# Substitutions in a nanobody against a Rho-GAP domain-containing protein

The target was a Rho-GAP domain-containing protein from Betaproteobacteria.

Target sequence: MSTAGLFSRTGVRYEVALDVLGAIIAHHSEQIAIERDKPQPDENAIKVAELAKSSLRDLREALEPDDEDGIESVIQRFGQQARDLYASN

Starting nanobody, numbered sequentially rather than by an antibody scheme: QVQLQESGGGLVQAGGSLRLSCAGSGRIENFIIIAWFRQAPGKEREFVSSIDIGSGSPVYRDSVKGRFTIARDNAANAVYLQMNSLKPEDTAVYYCAALNIIPVSAYWGQGTQVTVSS

Here is the predicted structure of the unmutated complex.
């Protein structure tokens, strides 16, 4: 069943949505770490990024595999930004 | 560049109310969150409230819970902070901030002064 779910269109789109959110969360985690290593970190910017990261994590954890509208909304809203992160090799 | 603009600050007597608004030059659904911070003279800037743009779920600092309400205006490209039962310790410059998905840096408004007289 998991293999069939992996290759179904809905299952593929669900995994894409999770990967998109995961990529953006990881990017923010990296940028926060870079900011913290600066001689004079911007603590308020870090706080805002941590709040945003928490919101993305909650969205990722709440997304259900059968929520087709939610899956497509995530991909539409965040997909371009995730592609931009990968394109900057 | 995203530009944020606060409005609604002013002078009010203790126990009074003010409504702050945060409007952006771009569409707010491009942000993950919009947040309010405040800074009193000689103090560190502190978190007041935030709202998840997608879900509308708010977060509040404990000292403002039950007095302040943050909400997205469904018809407008804006977020507001309704401040009720104001106290002199709420006196500060209030800043809105937003996080775009990329880059991680917060975008800050210029600030609006809130002064609560006793």
């Amino acid at each position: 069943m998991s293999t069939a779910g992996l290759f179904s269109r809905t299952g593929v789109r669900y995994e894409v949505a999770l990967d998109v959110l995961g990529a953006i969360i990881a990017h923010h985690s990296e940028q926060i770490a870079i900011e913290r290593d600066k001689p004079q970190p911007d603590e308020n910017a870090i706080k805002v990024a941590e709040l945003a990261k928490s919101s993305l994590r909650d969205l990722r954890e709440a997304l259900e595999p059968d929520d087709e509208d939610g899956i497509e909304s995530v991909i539409q809203r965040f997909g371009q930004q995730a592609r931009d992160l990968y394109a900057s090799n | 560049q995203v530009q944020l603009q606060e409005s609604g600050g002013g002078l009010v007597q203790a126990g009074g109310s003010l409504r702050l608004s945060c409007a952006g030059s771009g569409r707010i659904e491009n942000f993950i969150i919009i947040a309010w911070f405040r800074q009193a003279p000689g103090k560190e800037r502190e978190f007041v409230s935030s709202i998840d743009i997608g879900s509308g779920s708010p977060v509040y600092r404990d000292s403002v819970k039950g007095r302040f309400t943050i909400a997205r205006d469904n018809a407008a490209n804006a977020v507001y902070l309704q401040m009720n039962s104001l106290k002199p310790e709420d006196t500060a410059v209030y800043y809105c901030a937003a996080l775009n998905i990329i880059p991680v840096s917060a975008y800050w408004g210029q600030g609006t002064q809130v002064t609560v007289s006793s």

Every structure and effect on binding here is a prediction model's estimate, presumably a sensible one, and none was measured.

## 1. Position 53

We began in the binder's CDR2 loop with isoleucine 53 to glutamate. The isoleucine only grazed the target's Arg77.

The candidate ranked worse than the starting design, and the model could not place it reliably. Glutamate can pair with arginine, but mere proximity apparently did not make this a useful place for a negative charge.

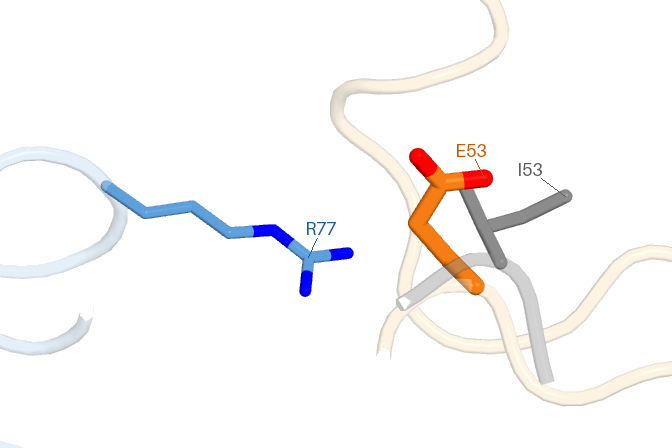
Isoleucine 53 to glutamate, overlaid on the earlier pose near Arg77, with the old side chain gray, the new one orange and target residues blue. Only one of the repeated predictions is pictured each time, with dashes for its possible hydrogen bonds; some don't hold up in repeat predictions, and the text doesn't count them.

## 2. Position 33

In CDR1 came isoleucine 33 to valine. The isoleucine rested against Val48, Leu51 and Ala52 on a target helix.

The predicted effect was neutral, and the starting design stayed. Valine, one carbon smaller, kept Leu51 and Ala52 but let go of Val48, suggesting that this particular contact was dispensable.

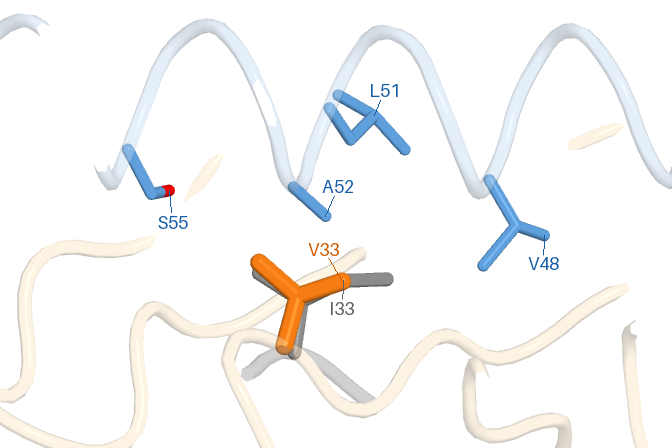
Isoleucine 33 to valine, with the target's Val48, Leu51, Ala52 and Ser55.

## 3. Positions 50, 98 and 99

This candidate combined serine 50 to glycine, alanine 98 to lysine and leucine 99 to alanine. Ser50 brushed the target's Leu51, and Ala98 its Val48. Leu99, in CDR3, nestled against the target's His28, Val48, Ala49 and Ala52.

By the model, it was less likely to bind, and its position was uncertain. Shortening a well-packed leucine may have left a hollow, though the added charge or the flexible glycine could also have been responsible.

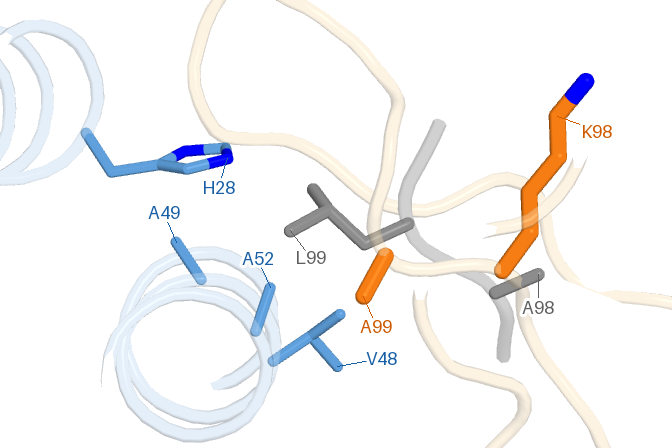
Leucine 99 to alanine and alanine 98 to lysine, with the target's His28, Val48, Ala49 and Ala52.

## 4. Position 106

Next was alanine 106 to lysine, in CDR3. The alanine's methyl group sat against the target's Ala45 and Val48.

The substitution was predicted to destabilize the complex, and no dependable arrangement emerged. A long, charged side chain probably suited this small nonpolar patch poorly.

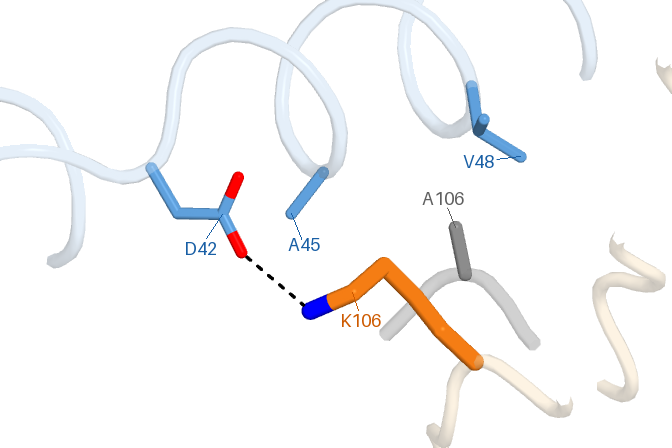
Alanine 106 to lysine, with the target's Asp42, Ala45 and Val48.

## 5. Positions 50 and 97

Serine 50 to methionine was paired with alanine 97 to asparagine. The original residues lay just within reach of the target's Leu51 and Val48, respectively.

The pair ranked worse, with no trustworthy model of the complex. Both replacements were larger, so crowding was plausible, but their effects could not be separated.

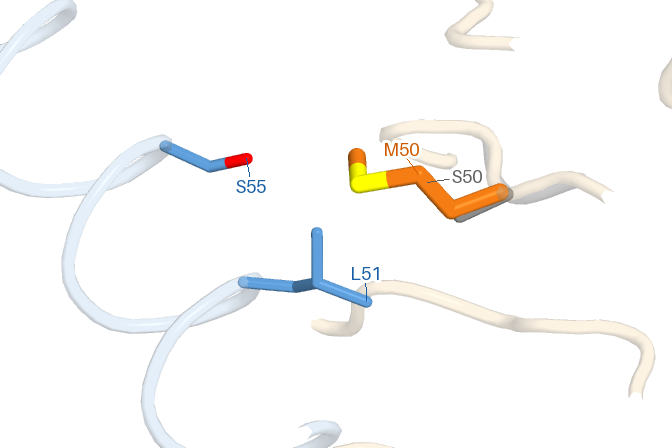
Serine 50 to methionine, overlaid on the earlier pose, with the target's Leu51 and Ser55.

## 6. Position 52

Here the substitution was aspartate 52 to tyrosine, in CDR2. The aspartate formed a hydrogen bond with the target's Ser55.

The predicted effect was negative, and the model was unsure where the binder belonged. A short carboxylate is a good partner for a serine hydroxyl, and a bulky ring presumably could not reproduce that geometry.

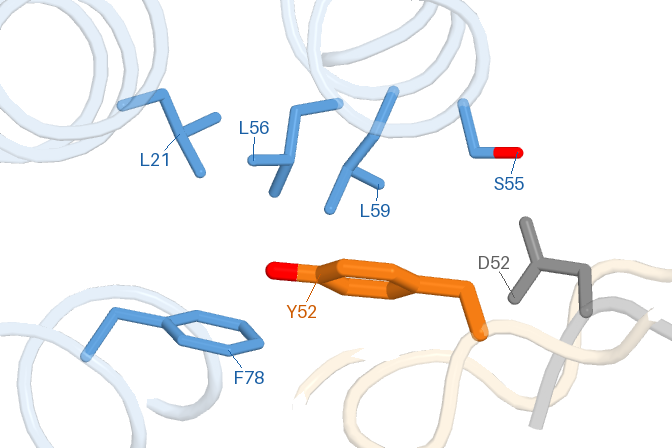
Aspartate 52 to tyrosine, with the target's Leu21, Ser55, Leu56, Leu59 and Phe78.

## 7. Position 50

Serine 50 to tryptophan was tested alone. The serine made only glancing contact with the target's Leu51.

This candidate was far less likely to bind, by the model, and had no convincing placement. There may have been too little room for tryptophan. Size could not explain the earlier glycine candidate, although that one carried other substitutions.

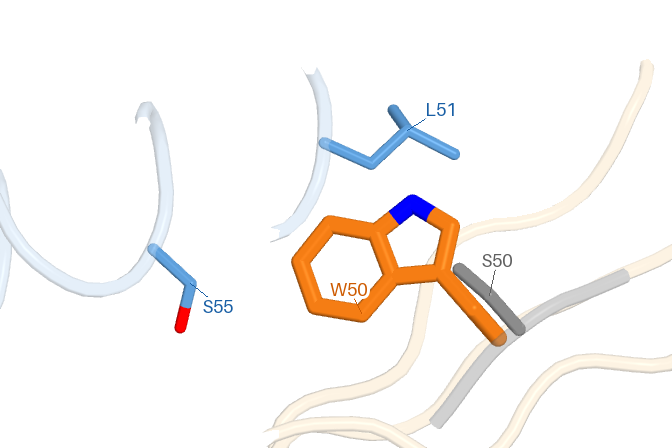
Serine 50 to tryptophan, with the target's Leu51 and Ser55.

## 8. Position 101

Back in CDR3, we came to isoleucine 101 to valine. The isoleucine lay against the target's Ile24, Phe78 and Gln81.

The candidate ranked better and became the best design so far. Valine kept Ile24 and Gln81 and exchanged Phe78 for Leu85, while the binder's neighboring Asn100 gained a hydrogen bond to the target's Gln81. A smaller hydrophobic side chain may have let the loop settle more comfortably.

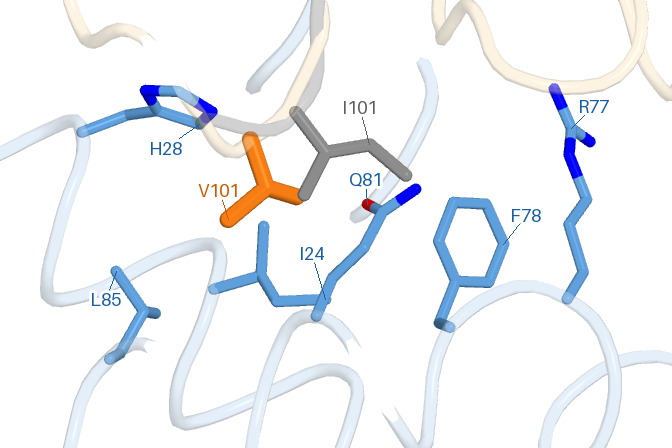
Isoleucine 101 to valine, with the target's Ile24, His28, Arg77, Phe78, Gln81 and Leu85.

## 9. Positions 52, 53 and 100

With Val101 in place, this candidate added aspartate 52 to glutamine, isoleucine 53 to leucine and asparagine 100 to tyrosine. On the target, Asp52 leaned on Ser55, Ile53 skimmed Arg77, and Asn100 hydrogen-bonded to Gln81.

The predicted effect was strongly negative, leaving the binder's placement in doubt. Replacing short polar residues with longer ones may have disturbed both loops, but no single substitution could be blamed.

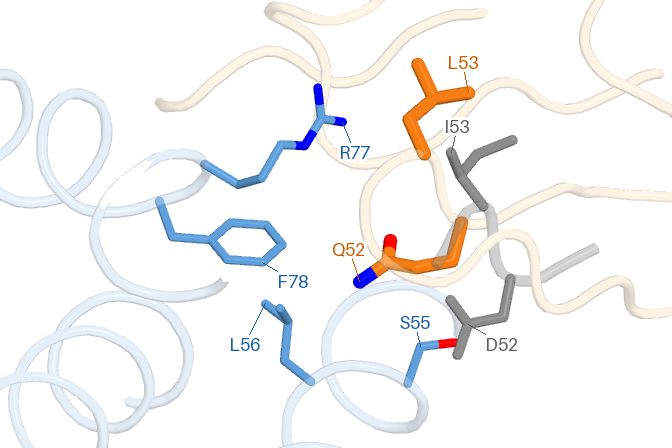
Aspartate 52 to glutamine and isoleucine 53 to leucine, with the target's Ser55, Leu56, Arg77 and Phe78.

## 10. Positions 103 and 106

Within CDR3, proline 103 to serine came with alanine 106 to proline. Pro103 had no consistent contact with the target, and Ala106 now touched only its Val48.

Together they were predicted to stabilize the complex greatly, and this became the best design so far. Ser103 made a backbone hydrogen bond with the target's His27, and Pro106 covered both Ala45 and Val48. The binder's Asn100 and Val101 gained backbone hydrogen bonds with the target's His28, and Val101 reached Phe78. In exchange, the Asn100 bond to Gln81 disappeared, as did packing by the binder's Arg45 on Asn44 and its Ile102 on Asp84.

Proline restricts a backbone and has no amide hydrogen to donate, so moving it may have freed one part of the loop while bracing another. Neither substitution was tested alone.

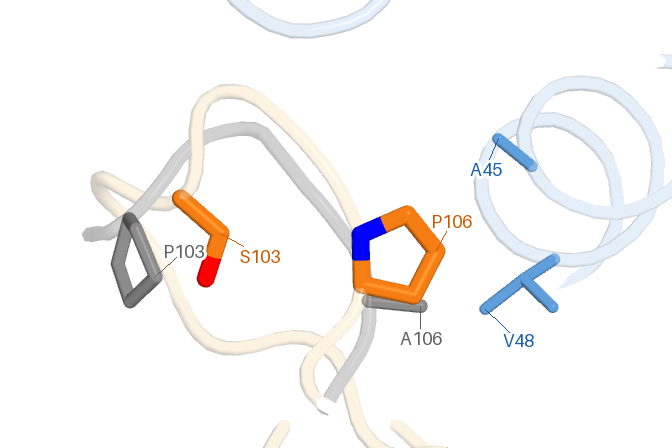
Alanine 106 to proline and proline 103 to serine, with the target's Ala45 and Val48.

## 11. Positions 52 and 99

On that new background came aspartate 52 to leucine and leucine 99 to histidine. Asp52 hydrogen-bonded to the target's Ser55, and Leu99 fitted against its His28, Val48 and Ala49.

The candidate ranked far worse. Leu52 touched Ser55, Leu56 and Leu59 without the hydrogen bond, while His99 kept the leucine's neighbors and bonded to His28. Despite some new CDR3 contacts, backbone hydrogen bonds vanished from the binder's Glu29 and Phe31 to Arg77, and from its Asn100 to His28. The binder's Arg72 also came close to the target's like-charged Arg77. Those losses and that repulsion plausibly outweighed the gains.

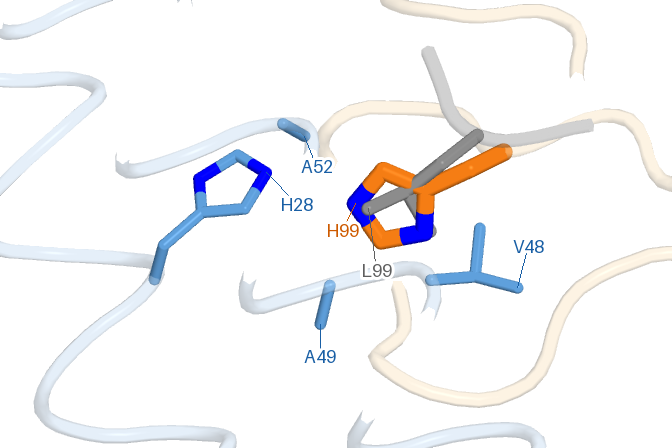
Leucine 99 to histidine, with the target's His28, Val48, Ala49 and Ala52.

## 12. Positions 30, 32 and 104

This candidate carried asparagine 30 to aspartate, isoleucine 32 to leucine and valine 104 to threonine. Ile32 packed against the target's Ala52 and Leu56, while Asn30 and Val104 lightly touched its Gln81 and Gln31, respectively.

By the model, it was about as likely to bind as the best design so far, which stayed. Leu32 added the target's Phe78, Thr104 settled against Gln31, and Asp30 remained peripheral. The binder's Glu29 lost its backbone bond to Arg77. These similarly sized replacements may have traded small gains for small losses.

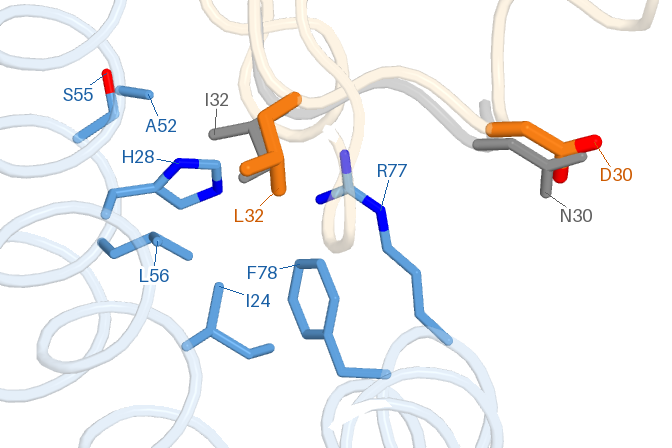
Isoleucine 32 to leucine and asparagine 30 to aspartate, with the target's Ile24, His28, Ala52, Ser55, Leu56, Arg77 and Phe78.

## 13. Positions 102 and 103

Isoleucine 102 to threonine was joined by serine 103 to leucine. Both original residues made backbone hydrogen bonds with the target's His27, and Ile102 also lay against its Leu85.

The predicted effect was negative. All those contacts persisted, so they did not explain the result. Threonine may simply have been a poorer partner for a hydrophobic leucine.

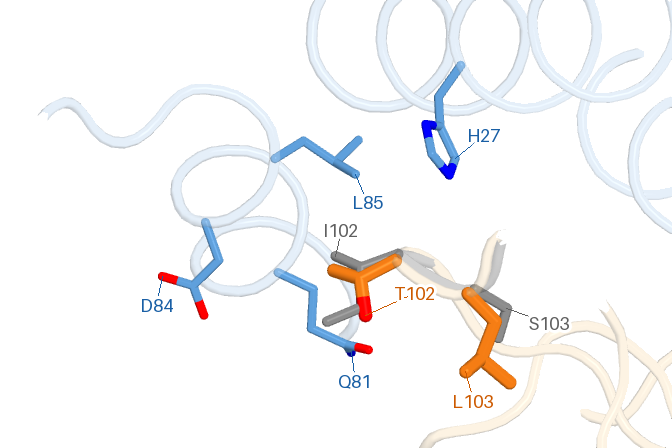
Isoleucine 102 to threonine and serine 103 to leucine, with the target's His27, Gln81, Asp84 and Leu85.

## 14. Positions 29, 31 and 100

Next came glutamate 29 to asparagine, phenylalanine 31 to tyrosine and asparagine 100 to phenylalanine. Backbone hydrogen bonds linked Glu29 and Phe31 to the target's Arg77, and Asn100 to its His28.

The combination was predicted to destabilize the complex. The Arg77 bonds survived, while Phe100 lost the His28 bond and rested on the target's Gln81. The ring may have strained the loop, or removing a negative charge near Arg77 may have mattered.

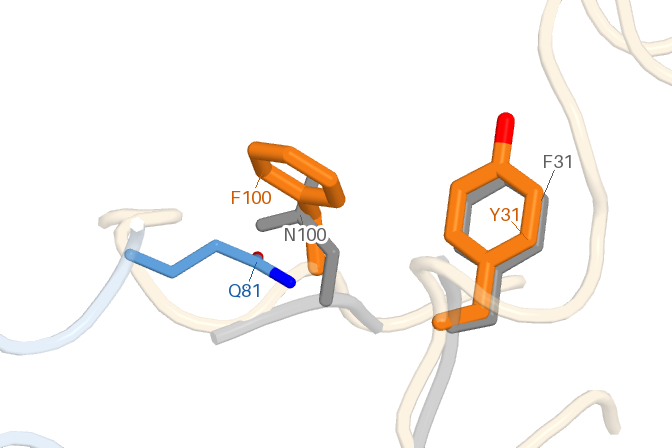
Asparagine 100 to phenylalanine and phenylalanine 31 to tyrosine, with the target's Gln81.

## 15. Positions 29 and 33

In CDR1, glutamate 29 to tyrosine accompanied isoleucine 33 to methionine. Glu29 had its backbone bond to the target's Arg77, and Ile33 sat on Leu51 and Ala52.

The model judged this candidate much less likely to bind. Yet Tyr29 kept the bond and added packing against Arg77, and Met33 extended to the target's Val48. The contacts offered no explanation, though losing the charge at 29 or the branched shape at 33 might have been costly.

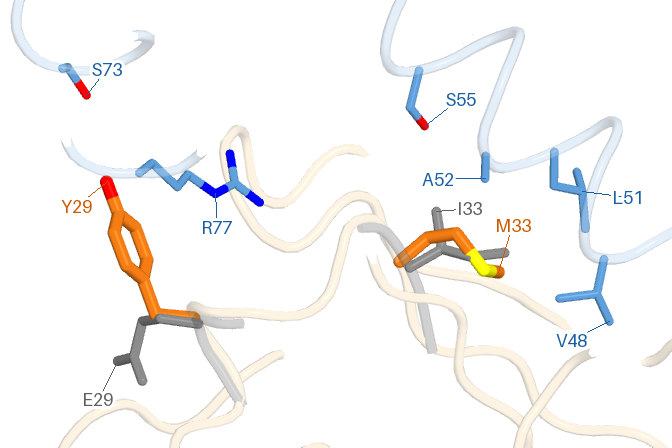
Isoleucine 33 to methionine and glutamate 29 to tyrosine, with the target's Val48, Leu51, Ala52, Ser55, Ser73 and Arg77.

## 16. Positions 53, 54 and 100

This candidate brought together isoleucine 53 to methionine, glycine 54 to isoleucine and asparagine 100 to glycine. Ile53 and Gly54 hardly reached the target's Arg77, and Asn100 had its backbone bond to His28.

The predicted effect was positive, making this the best design so far. Ile54 packed against the target's Leu59 and Phe78, while Met53 stayed marginal. Gly100 only brushed His28, and the binder's Phe37 lost contact with the target's Lys47.

Covering a hydrophobic patch with isoleucine was an appealing explanation, although the substitutions were not separated. The Asn100 bond to His28 was apparently not essential.

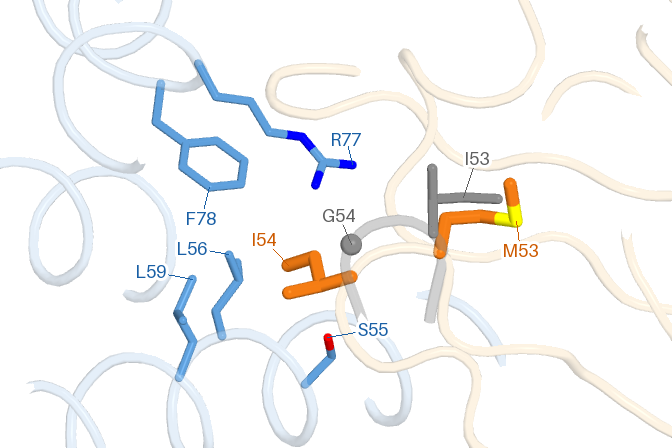
Glycine 54 to isoleucine and isoleucine 53 to methionine, with the target's Ser55, Leu56, Leu59, Arg77 and Phe78.

## 17. Position 52

Aspartate 52 to tyrosine was then tried on this updated design. The aspartate still packed against the target's Ser55 and hydrogen-bonded to it.

The candidate ranked worse. Tyrosine lay against Leu51 and Ser55 without the hydrogen bond. Contacts shifted elsewhere too: the binder's Met53 gained a backbone bond to Arg77, for example, while its Ile33 lost Val48 and its Ile102 lost Gln81. As with the leucine here, extra packing seemed unable to replace aspartate's polar fit.

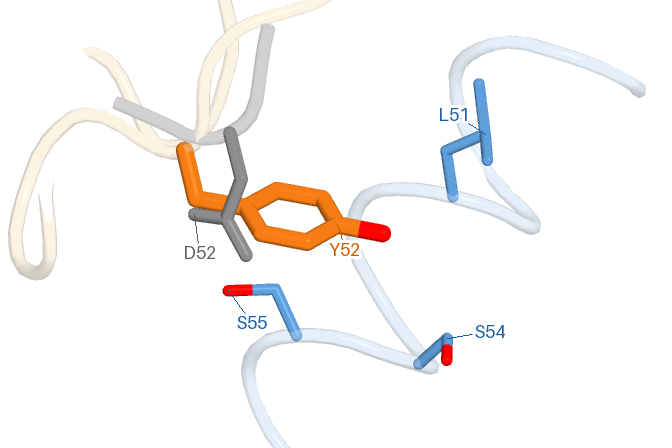
Aspartate 52 to tyrosine, with the target's Leu51, Ser54 and Ser55.

## What the predictions favored

The best design overall was candidate 16, which ranked far better than the start and had a confidently predicted interface. It carried isoleucine 53 to methionine, glycine 54 to isoleucine, asparagine 100 to glycine, isoleucine 101 to valine, proline 103 to serine and alanine 106 to proline.

Final sequence: QVQLQESGGGLVQAGGSLRLSCAGSGRIENFIIIAWFRQAPGKEREFVSSIDMISGSPVYRDSVKGRFTIARDNAANAVYLQMNSLKPEDTAVYYCAALGVISVSPYWGQGTQVTVSS

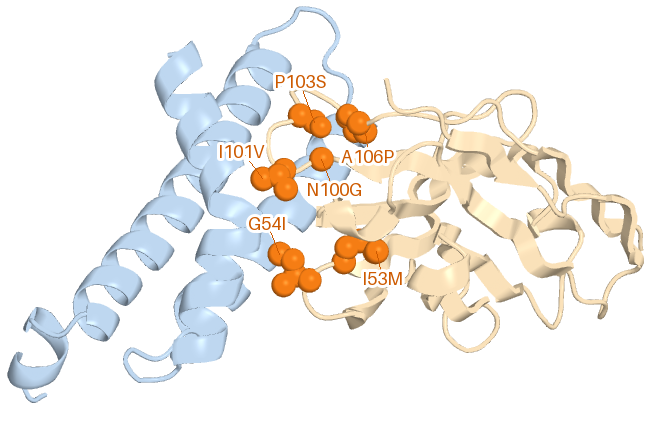
The final complex, with the target pale blue, the binder pale orange and side chains that differ from the start as orange spheres.

The predictions favored aliphatic side chains against this target's helices. The binder's Ile32, Ile33 and Leu99 covered the surface around Val48, Ala49, Leu51, Ala52 and Leu56, flanked by framework residues Phe37, Phe47 and Trp108. Its Ile54 reached Leu59 and Phe78, Val101 fitted against Ile24 and Phe78, and Ile102 met Leu85. The compact Pro106 suited the target's Ala45 and Val48.

Among polar contacts, the model favored a short hydrogen-bond acceptor, Asp52, opposite the target's Ser55. The best design also had backbone hydrogen bonds from binder residues 101 to 103 to the target's His27 and His28, and from Glu29 to its Arg77.

On the binder, the predictions argued against tryptophan at 50, tyrosine at 52, glutamate at 53 and lysine at 106. Less certainly, since these came in combinations, they discouraged aromatic rings at 100 and replacing Glu29 or Leu99. Additional contacts alone were a poor guide, and the model appeared to prefer close hydrophobic fit that left room for the polar bonds.